Redesigning a Two-Helix Contact Surface on a Fungal Fascin-Domain Protein

The target is a fascin domain-containing protein from the fungal family Sporocadaceae, and the sequence shown may be one domain of it. Fascins are best known as proteins that bundle actin filaments. The binder is a minibinder of 70 residues. Every structure and every binding outcome described here was computed by a prediction model; none was measured in a laboratory.

Target sequence: MAAIDAANDDASDTSIGSPNLDTVASCSTVDDDPNDGFCGLLPGNTYMILERESLRAMTLTNEGLRLKHIEEGQSLNNRWLCVEKNGWLGLQEPKSGKYIGHDGKSGVRAAANGFHAWEYITTRDRPGGVYQLLVPHWWEALRVIVVAEDGESLITRQHGETLWRFLRTSGTGSN

Starting binder sequence: MSERFKEYIEIADRYMKVLMAEGDSLSQTKEIIEGILEILKDSGKITAEEFEEGVKIMNRLISIEYAKAQ

Co-folded model of the target and the binder:
Amino acid sequence: MAAIDAANDDASDTSIGSPNLDTVASCSTVDDDPNDGFCGLLPGNTYMILERESLRAMTLTNEGLRLKHIEEGQSLNNRWLCVEKNGWLGLQEPKSGKYIGHDGKSGVRAAANGFHAWEYITTRDRPGGVYQLLVPHWWEALRVIVVAEDGESLITRQHGETLWRFLRTSGTGSN
Amino acid sequence: MSERFKEYIEIADRYMKVLMAEGDSLSQTKEIIEGILEILKDSGKITAEEFEEGVKIMNRLISIEYAKAQ
């Protein structure tokens, strides 16, 4: 199914309006608490991406992208390198090189080998150092990434209450 | 200390061992584990007092485990 990616990827890449890197600016000024270490996604850094209520992390598994509890991170496929392109963020799992992105429908996956329009992400800050994750979806406005009904997989919706925290980590290197 | 706090410490201990096995340094591991505890505090899962105690506990455990690996 590589043709699906090619059918829409290049044509929409240049025409999609770009939110500026507001996520960087929102990190710098939100709270007066000097001990608040929460920050948005900054390109060049690697993060765990945690769902606020359960502390489950976005994790690339052999079944695809899932929310897993932190103790289930024996493989450490729960770290995501933040990159930037054309004012959009991207999230790449460093060991596999796969990017988080949508599937052209409502599904969210970590299967793309490139960082193109389906892998464009931006954030919207919320009070308390949490964020929504949003994707541009075809001709529609931004859609939010939320937890699906199975409680583990991720989907996009026009509205949703799923909130995320970002814990900056070092990129995992070789021993 | 609450029963949930004990469970979170057990989770942090297991994740510490994963970080060690993946080759993270002692300082990286301490930073990541403290960040997890801070998220728990800010999410209301543990109290500020439990956070401070958890950091002390985990820093001690991390130091012990890294010393044994040498």
């Amino acid at each position: 199914m590589a043709a699906i990616d090619a059918a829409n990827d290049d044509a929409s890449d240049t025409s999609i309006g770009s939110p500026n890197l507001d996520t960087v600016a929102s990190c710098s000024t939100v709270d007066d608490d000097p001990n608040d270490g929460f920050c948005g996604l900054l390109p060049g850094n690697t993060y765990m991406i945690l769902e606020r209520e359960s502390l489950r992390a976005m994790t690339l598994t052999n079944e695809g992208l899932r929310l897993k509890h932190i103790e289930e991170g024996q493989s450490l496929n729960n770290r995501w390198l933040c990159v930037e392109k054309n004012g959009w963020l991207g999230l790449q799992e460093p060991k596999s090189g796969k990017y988080i992105g949508h599937d052209g429908k409502s599904g969210v996956r970590a299967a793309a080998n490139g960082f193109h329009a389906w892998e464009y992400i931006t954030t919207r800050d919320r009070p308390g150092g949490v964020y929504q994750l949003l994707v541009p979806h075809w001709w529609e406005a931004l859609r939010v990434i939320v937890v699906a009904e199975d409680g583990e997989s991720l989907i996009t919706r026009q509205h949703g209450e799923t909130l995320w925290r970002f814990l900056r980590t070092s990129g995992t290197g070789s021993n | 200390m609450s029963e949930r706090f004990k469970e979170y410490i057990e989770i942090a201990d297991r994740y510490m061992k994963v970080l060690m096995a993946e080759g993270d340094s002692l300082s990286q591991t301490k930073e990541i584990i403290e960040g997890i505890l801070e998220i728990l505090k800010d999410s209301g899962k543990i109290t500020a007092e439990e956070f401070e105690e958890g950091v002390k506990i985990m820093n001690r455990l991390i130091s012990i485990e890294y010393a044994k690996a040498q």

The site on the target combines strands and loops. Its apolar part includes Met48, Leu50, Leu55, Ile70, Leu76 and Leu167. Around these lie charged and polar residues, among them Glu53, Glu71, Glu72, Asn78, Arg79, Arg165 and Ser170. The starting binder met this surface with two helices. From helix 1, Tyr15 lay against Met48, Ile70 and Leu76 and hydrogen-bonded to Asn78, while Val18 and Leu19 rested on Leu76. From helix 2, Ile36 and Ile39 covered Leu167. Asp24, in the loop between the helices, formed a salt bridge with Arg79, and Lys45, in the loop after helix 2, hydrogen-bonded to the backbone of Glu53. This design was the first baseline.

The first step was a single swap on helix 1, arginine 14 to aspartate. The arginine had only a slight contact with the target's Glu71. The variant was predicted to bind more weakly, so the baseline stayed. The model found no placement it could trust for the aspartate. A likely reason is charge: aspartate and Glu71 are both negative and should repel.

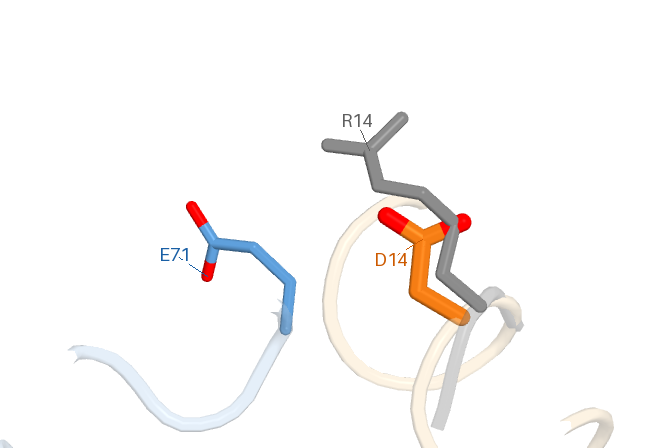
Arginine 14 to aspartate near the target's Glu71, with the old side chain in gray, the new one in orange and the target in blue. Each close-up shows one of several predicted models, with close polar atoms joined by dashes; the discussion ignores those that don't recur across predictions.

The next step made four swaps: isoleucine 11 to asparagine, leucine 19 to phenylalanine, glutamate 38 to isoleucine and serine 43 to glutamine. Ile11 had lain against Glu71 and Leu19 against Leu76. The binder's Glu38 had lightly met the target's Phe38, and Ser43 had lightly met Arg52 and Arg165. Together the swaps were predicted to impair binding, and the baseline was kept. With no reliable pose for the variant, the fault cannot be assigned to any one of them.

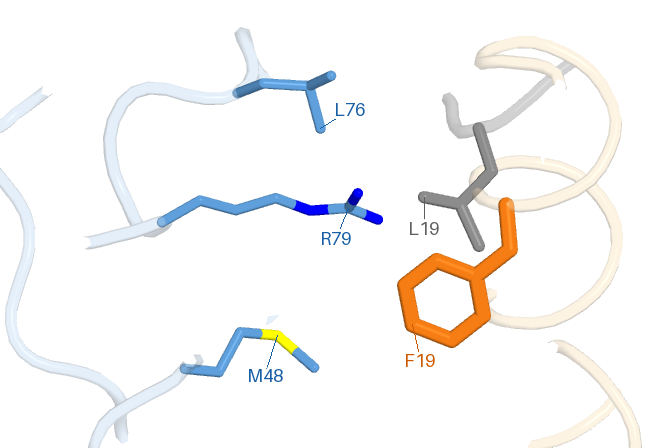
Leucine 19 to phenylalanine, shown with the target's Met48, Leu76 and Arg79.

Valine 18 to tyrosine came next, in the middle of helix 1, where the valine had touched only Leu76. By the model, this variant was far more likely to bind, and it became the new baseline. The binder shifted on the target. Tyr18 now lay against Ile70 and Glu71 and hydrogen-bonded to Asn78, a bond that Tyr15 gave up along with its packing on Leu76. Arg14 gained a salt bridge with Glu71, while Ile11 lost its contact there. Tyrosine probably suits this spot because its ring can cover apolar surface while its hydroxyl serves a polar neighbor.

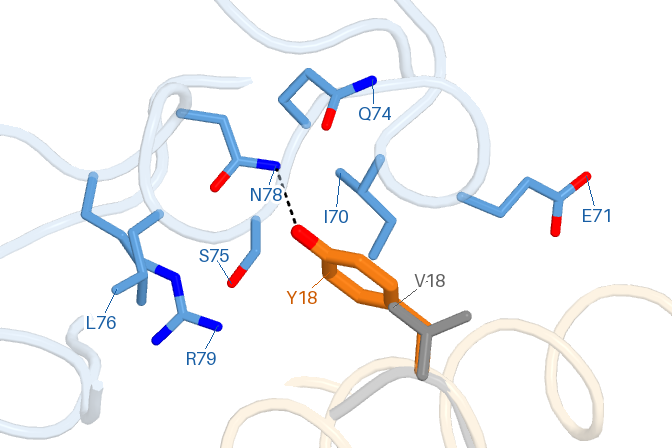
Valine 18 to tyrosine, among the target's Ile70, Glu71, Gln74, Ser75, Leu76, Asn78 and Arg79.

At the end of helix 1, glutamate 22 was then changed to leucine. The glutamate had hydrogen-bonded to the target's Ser75. The swap was predicted to impair binding severely, and the baseline did not move. No dependable pose emerged. Leucine is apolar, which may fit poorly beside polar residues such as Ser75 and Arg79.

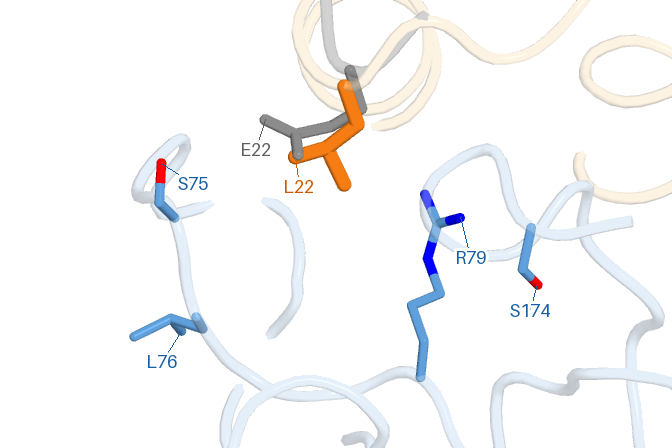
Glutamate 22 to leucine, with the target's Ser75, Leu76, Arg79 and Ser174.

Two swaps followed: leucine 19 to alanine on helix 1 and glutamate 34 to aspartate on helix 2. Leu19 had made light contact with Met48, Ile70 and Arg79, and Glu34 had no lasting contact. The pair was predicted to bind much more weakly, and the baseline stood. Alanine offers less apolar bulk than leucine, but contacts this light do not account for so large a loss, and the two swaps were not separated.

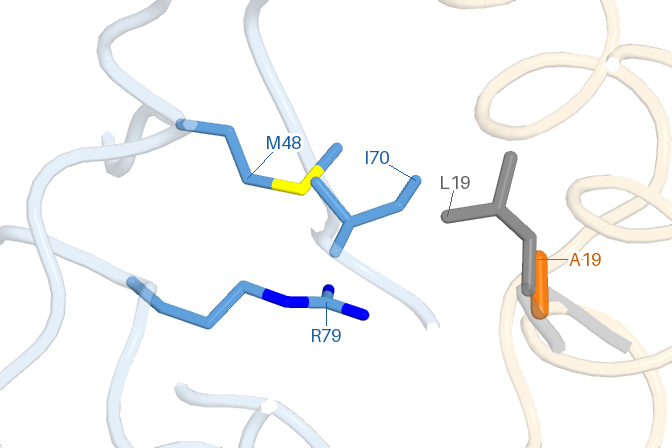
Leucine 19 to alanine, near the target's Met48, Ile70 and Arg79.

The step after that paired glutamate 22 to serine with lysine 45 to arginine. Glu22 had hydrogen-bonded to Ser75, and Lys45 had formed a salt bridge with Glu53. The pair was predicted to improve binding and was carried forward as the baseline. Ser22 only brushed Arg79, Gly173 and Asn175. The side chain of Arg45 hydrogen-bonded to the backbone of Arg52 and Glu53 and lay against Glu53, and Asp42 gained a contact with Gly128. Arginine's larger polar group may have helped, though the two swaps were never tested apart.

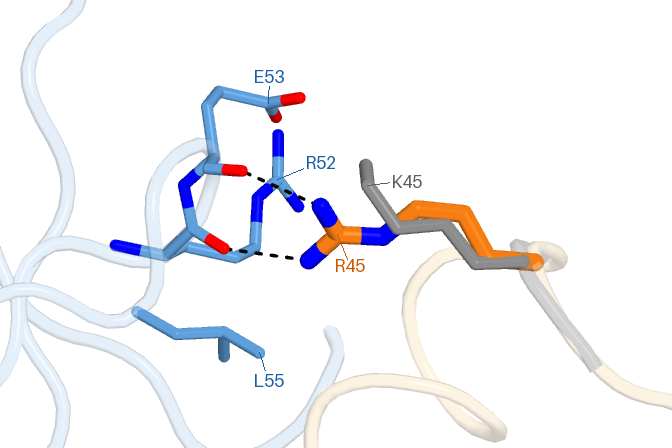
Lysine 45 to arginine, beside the target's Arg52, Glu53 and Leu55.

Next, tyrosine 15 to phenylalanine, tyrosine 18 to tryptophan, serine 27 to leucine and lysine 41 to arginine were made together. The side chain of Tyr15 had hydrogen-bonded to His69 and to the backbone of Leu55, and had packed on Ile70 and Glu71. Tyr18 had covered Ile70, Glu71 and Gly73. Ser27 and Lys41 had no steady contact. The model rated this variant far less likely to bind, and the baseline was retained. It gave no firm pose, and the set alone does not show which swap did the harm.

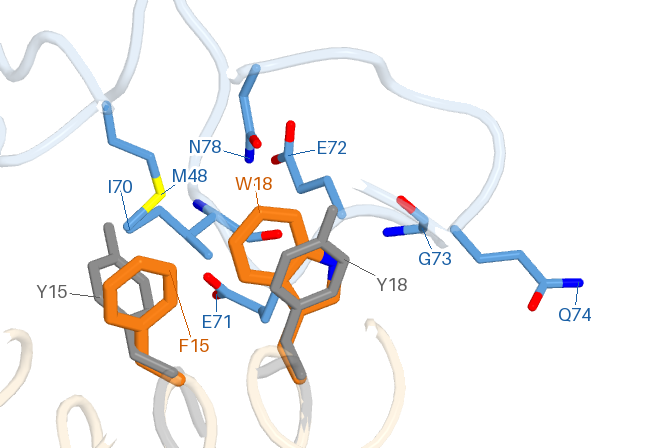
Tyrosine 15 to phenylalanine and tyrosine 18 to tryptophan, with the target's Met48, Ile70, Glu71, Glu72, Gly73, Gln74 and Asn78.

Tyrosine 15 to phenylalanine was then made on its own, removing the hydroxyl that had bonded to His69 and to the backbone of Leu55. This variant was predicted to bind more tightly and became the baseline. Phe15 packed on Leu50 and Ile70. Lys17 gained a contact with Glu72 and Ser22 one with Gly173, while Arg14 lost its salt bridge with Glu71, Ile32 left Met48 and Leu40 left Leu55. The purely apolar ring probably suits Leu50 and Ile70 better than a tyrosine does.

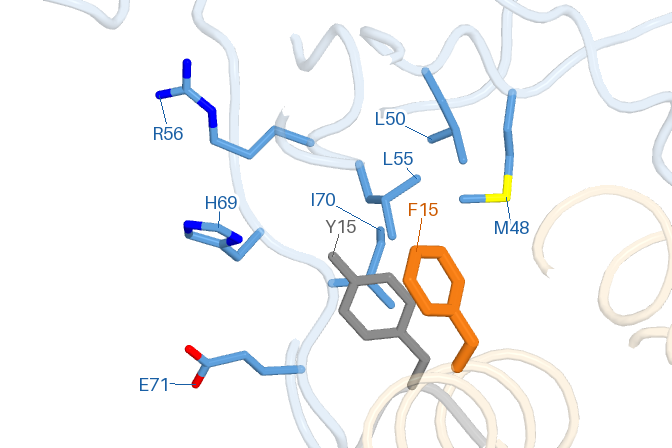
Tyrosine 15 to phenylalanine, among the target's Met48, Leu50, Leu55, Arg56, His69, Ile70 and Glu71.

Four swaps came together in the following step: tyrosine 8 to serine, isoleucine 36 to leucine, glutamate 38 to arginine and aspartate 42 to serine. Tyr8 had no steady contact, Ile36 lay on Leu167, Glu38 formed a salt bridge with Arg165, and Asp42 touched Gly128. As a set they were predicted to improve binding, and all four entered the baseline. The pose moved again. Leu36 stayed on Leu167, and Arg38 lay against the target's Phe38. Ser42 also met Phe38, and its side chain hydrogen-bonded to Arg165 and to the backbone of Gly128. Ile11 gained Leu55, Phe15 gained Leu167, and Ile39 exchanged Arg52 and Leu55 for Phe38. Ser22 lost Gly173. The new polar and apolar contacts around Phe38 may explain the gain, but no single swap can claim it.

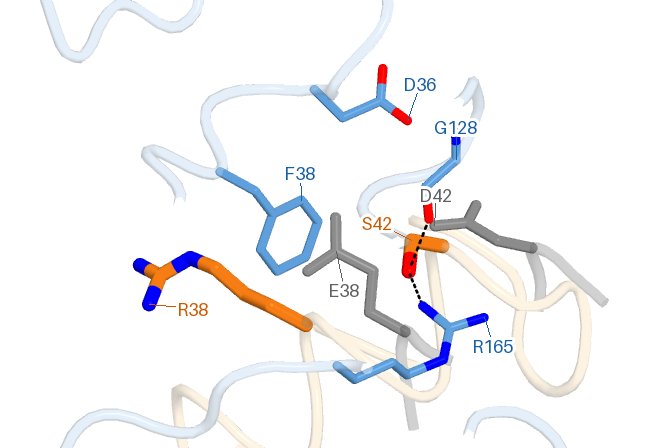
Aspartate 42 to serine and glutamate 38 to arginine, with the target's Asp36, Phe38, Gly128 and Arg165.

Position 15 was revisited with phenylalanine 15 to methionine. The phenylalanine had lain against Leu50, Ile70 and Leu167. The model saw practically no difference in binding, and the baseline was left as it was. Met15 packed on Met48 and Ile70, and Ile11 lost its contact with Leu55. Both side chains are sizeable and apolar, which probably explains the tie.

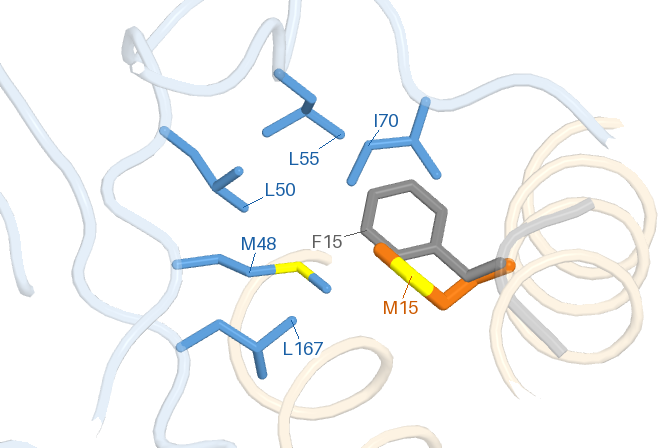
Phenylalanine 15 to methionine, near the target's Met48, Leu50, Leu55, Ile70 and Leu167.

Leucine 19 to arginine was tried alone. The leucine had only grazed Met48 and Arg79. The variant was predicted to bind far more weakly, and the baseline held. No credible pose was found. The new positive charge, close to the target's Arg79, is a plausible cause.

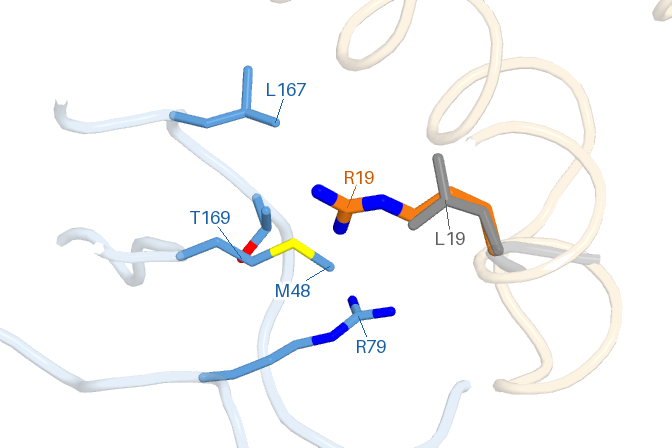
Leucine 19 to arginine, with the target's Met48, Arg79, Leu167 and Thr169.

In the loop between the helices, serine 25 was changed to aspartate. The serine had no steady contact with the target. Predicted binding was about level with the baseline, which was kept. Asp25 touched nothing lasting either, which fits the small effect. Elsewhere, Arg14 regained its salt bridge with Glu71 and Phe15 reached Met48, while Lys17 lost Glu72.

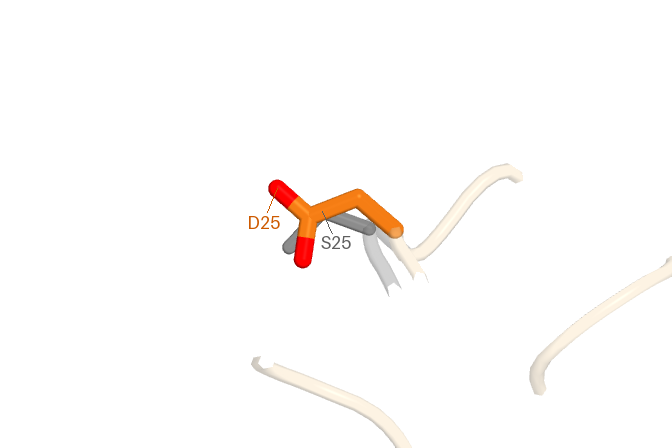
Serine 25 to aspartate, a position with no target residue close enough to draw.

Another set of four followed: tyrosine 18 to serine, aspartate 24 to glutamate, glycine 35 to glutamine and isoleucine 39 to aspartate. Tyr18 had covered Met48, Ile70, Glu71 and Leu76, with side-chain hydrogen bonds to Asn78 and to the backbone of Leu76. Asp24 had paired with Arg79 and hydrogen-bonded to Ser170. Gly35 had lightly met Leu167, and Ile39 had packed on Phe38, Arg165 and Leu167. Binding was predicted to be badly impaired, the pose was unreliable, and the baseline remained. Losing the tyrosine's ring and placing a charge near Leu167 could both have contributed, but the set does not separate them.

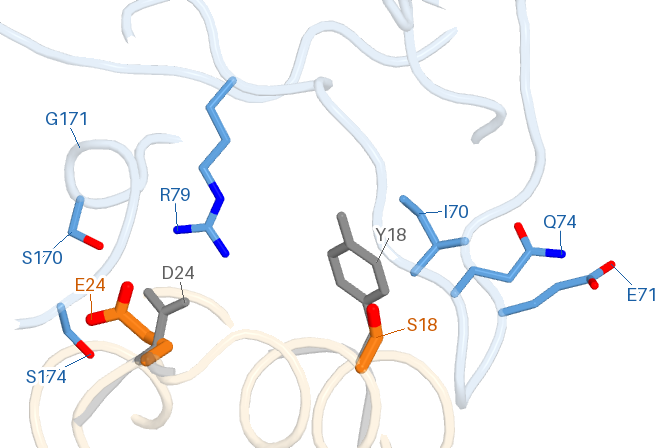
Tyrosine 18 to serine and aspartate 24 to glutamate, with the target's Ile70, Glu71, Gln74, Arg79, Ser170, Gly171 and Ser174.

Then came phenylalanine 15 to tryptophan, glycine 23 to leucine, aspartate 24 to tyrosine and glutamine 28 to asparagine. Phe15 had lain on Leu50, Ile70 and Leu167, and Asp24 still held Arg79 and Ser170. Gln28 had packed on Ser170, and Gly23 had no steady contact. The group was far less likely to bind, by the model, and the baseline was unchanged. There was no trustworthy pose. Tyrosine cannot replace aspartate's negative charge opposite Arg79, which may be part of the loss.

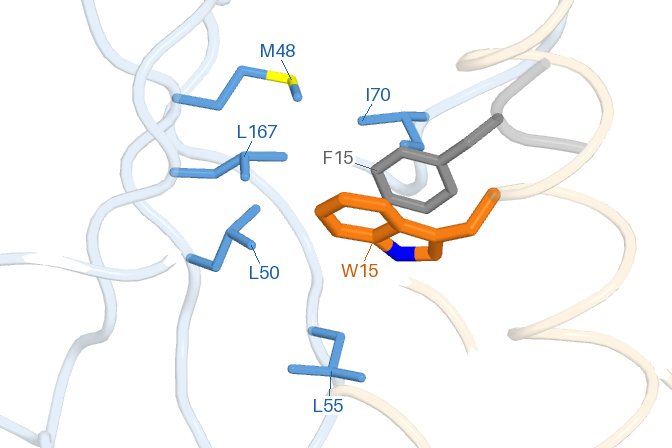
Phenylalanine 15 to tryptophan, with the target's Met48, Leu50, Leu55, Ile70 and Leu167.

Serine 25 was tested again, this time to glutamate, still with no steady contact to lose. Predicted binding hardly changed, and the baseline stayed. Glu25 also lacked a lasting contact. Phe15 gained Met48, Gln28 gained a side-chain hydrogen bond to the backbone of Thr169, and Lys17 lost Glu72. The position seems to lie too far from the target for its charge to matter much.

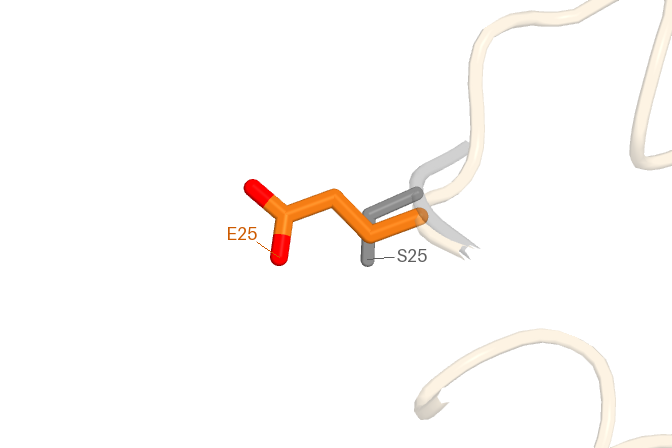
Serine 25 to glutamate, again with no target residue close enough to draw.

Tyrosine 18 to tryptophan was next combined with serine 22 to leucine. Tyr18 had its four packing partners and two hydrogen bonds, while Ser22 only skimmed Arg79. The pair was predicted to bind much more weakly, and the baseline was kept. Trp18 packed on Met48, Ser75 and Asn78, and Leu22 on Leu76. Arg14 regained Glu71, Phe15 exchanged Leu50 for Met48, and Arg45 reached Leu55, but Ile11 lost Leu55 and Lys17 lost Glu72. Both of Tyr18's hydrogen bonds were gone, a likely cost, though Leu22 may share the blame.

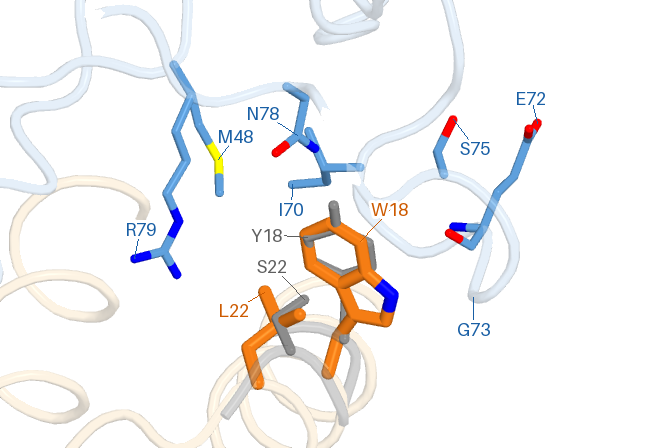
Tyrosine 18 to tryptophan and serine 22 to leucine, with the target's Met48, Ile70, Glu72, Gly73, Ser75, Asn78 and Arg79.

The next step joined arginine 14 to lysine, phenylalanine 15 to leucine, isoleucine 32 to arginine and isoleucine 39 to valine. Arg14 had lightly met Ile70 and Glu71, and Phe15 had packed on Leu50, Ile70 and Leu167. Ile32 had lain on Leu167 and Thr169, and Ile39 on Phe38, Arg165 and Leu167. The combination was predicted to impair binding greatly, without a confident placement, and the baseline stood. A charged arginine in place of Ile32, beside Leu167, is a plausible contributor, but the other swaps cannot be cleared.

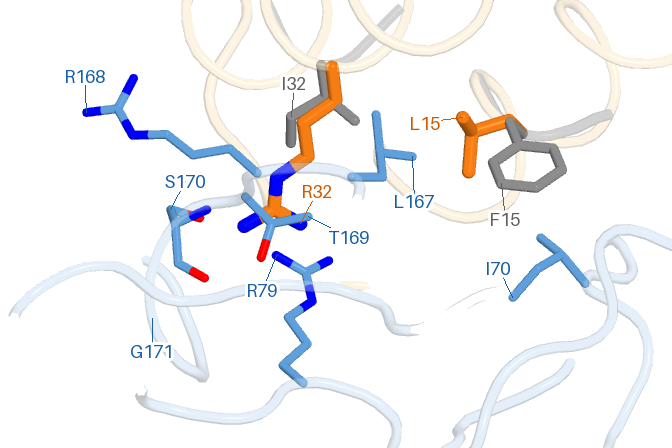
Isoleucine 32 to arginine and phenylalanine 15 to leucine, with the target's Ile70, Arg79, Leu167, Arg168, Thr169, Ser170 and Gly171.

The overall best was therefore the design reached when serine 8, leucine 36, arginine 38 and serine 42 came in together. It also carries phenylalanine 15, tyrosine 18, serine 22 and arginine 45, and it is predicted to bind far better than the starting design.

Final binder sequence: MSERFKESIEIADRFMKYLMASGDSLSQTKEIIEGLLRILKSSGRITAEEFEEGVKIMNRLISIEYAKAQ

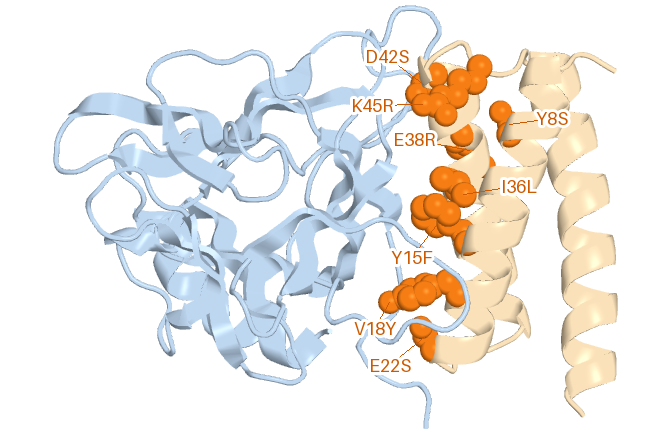
The whole final complex, with the target in pale blue, the binder in pale orange and the side chains that differ from the start as orange spheres.

For this target, the predictions favor an apolar core with polar contacts at its edges. On helix 1, position 15 wants a sizeable apolar side chain against Ile70 and its neighbors; phenylalanine and methionine were nearly equal, while tryptophan and leucine appeared only in sets that did poorly. Position 18 is best served by tyrosine, which covers Ile70 and Leu76 and hydrogen-bonds to Asn78. Tryptophan and serine fared badly there, though always alongside other swaps. Leucine is the safest choice at 19: arginine alone was much worse, and alanine and phenylalanine failed in company. On helix 2, positions 32, 36 and 39 call for apolar side chains over Leu167.

At the edges, aspartate 24 answers Arg79 and Ser170, serine 42 reaches Gly128 and Arg165, and arginine 45 holds the backbone of Glu53. Arginine 38 lies on the target's Phe38, but its own share of the gain is unproven, as is that of serine 42 and arginine 45. The predictions advise against a negative charge at 14, near Glu71, and against leucine at 22, where a small serine was tolerated. They also give reason to be wary of charges facing Leu167. Position 25 tolerated either acid, so it has little influence on predicted binding.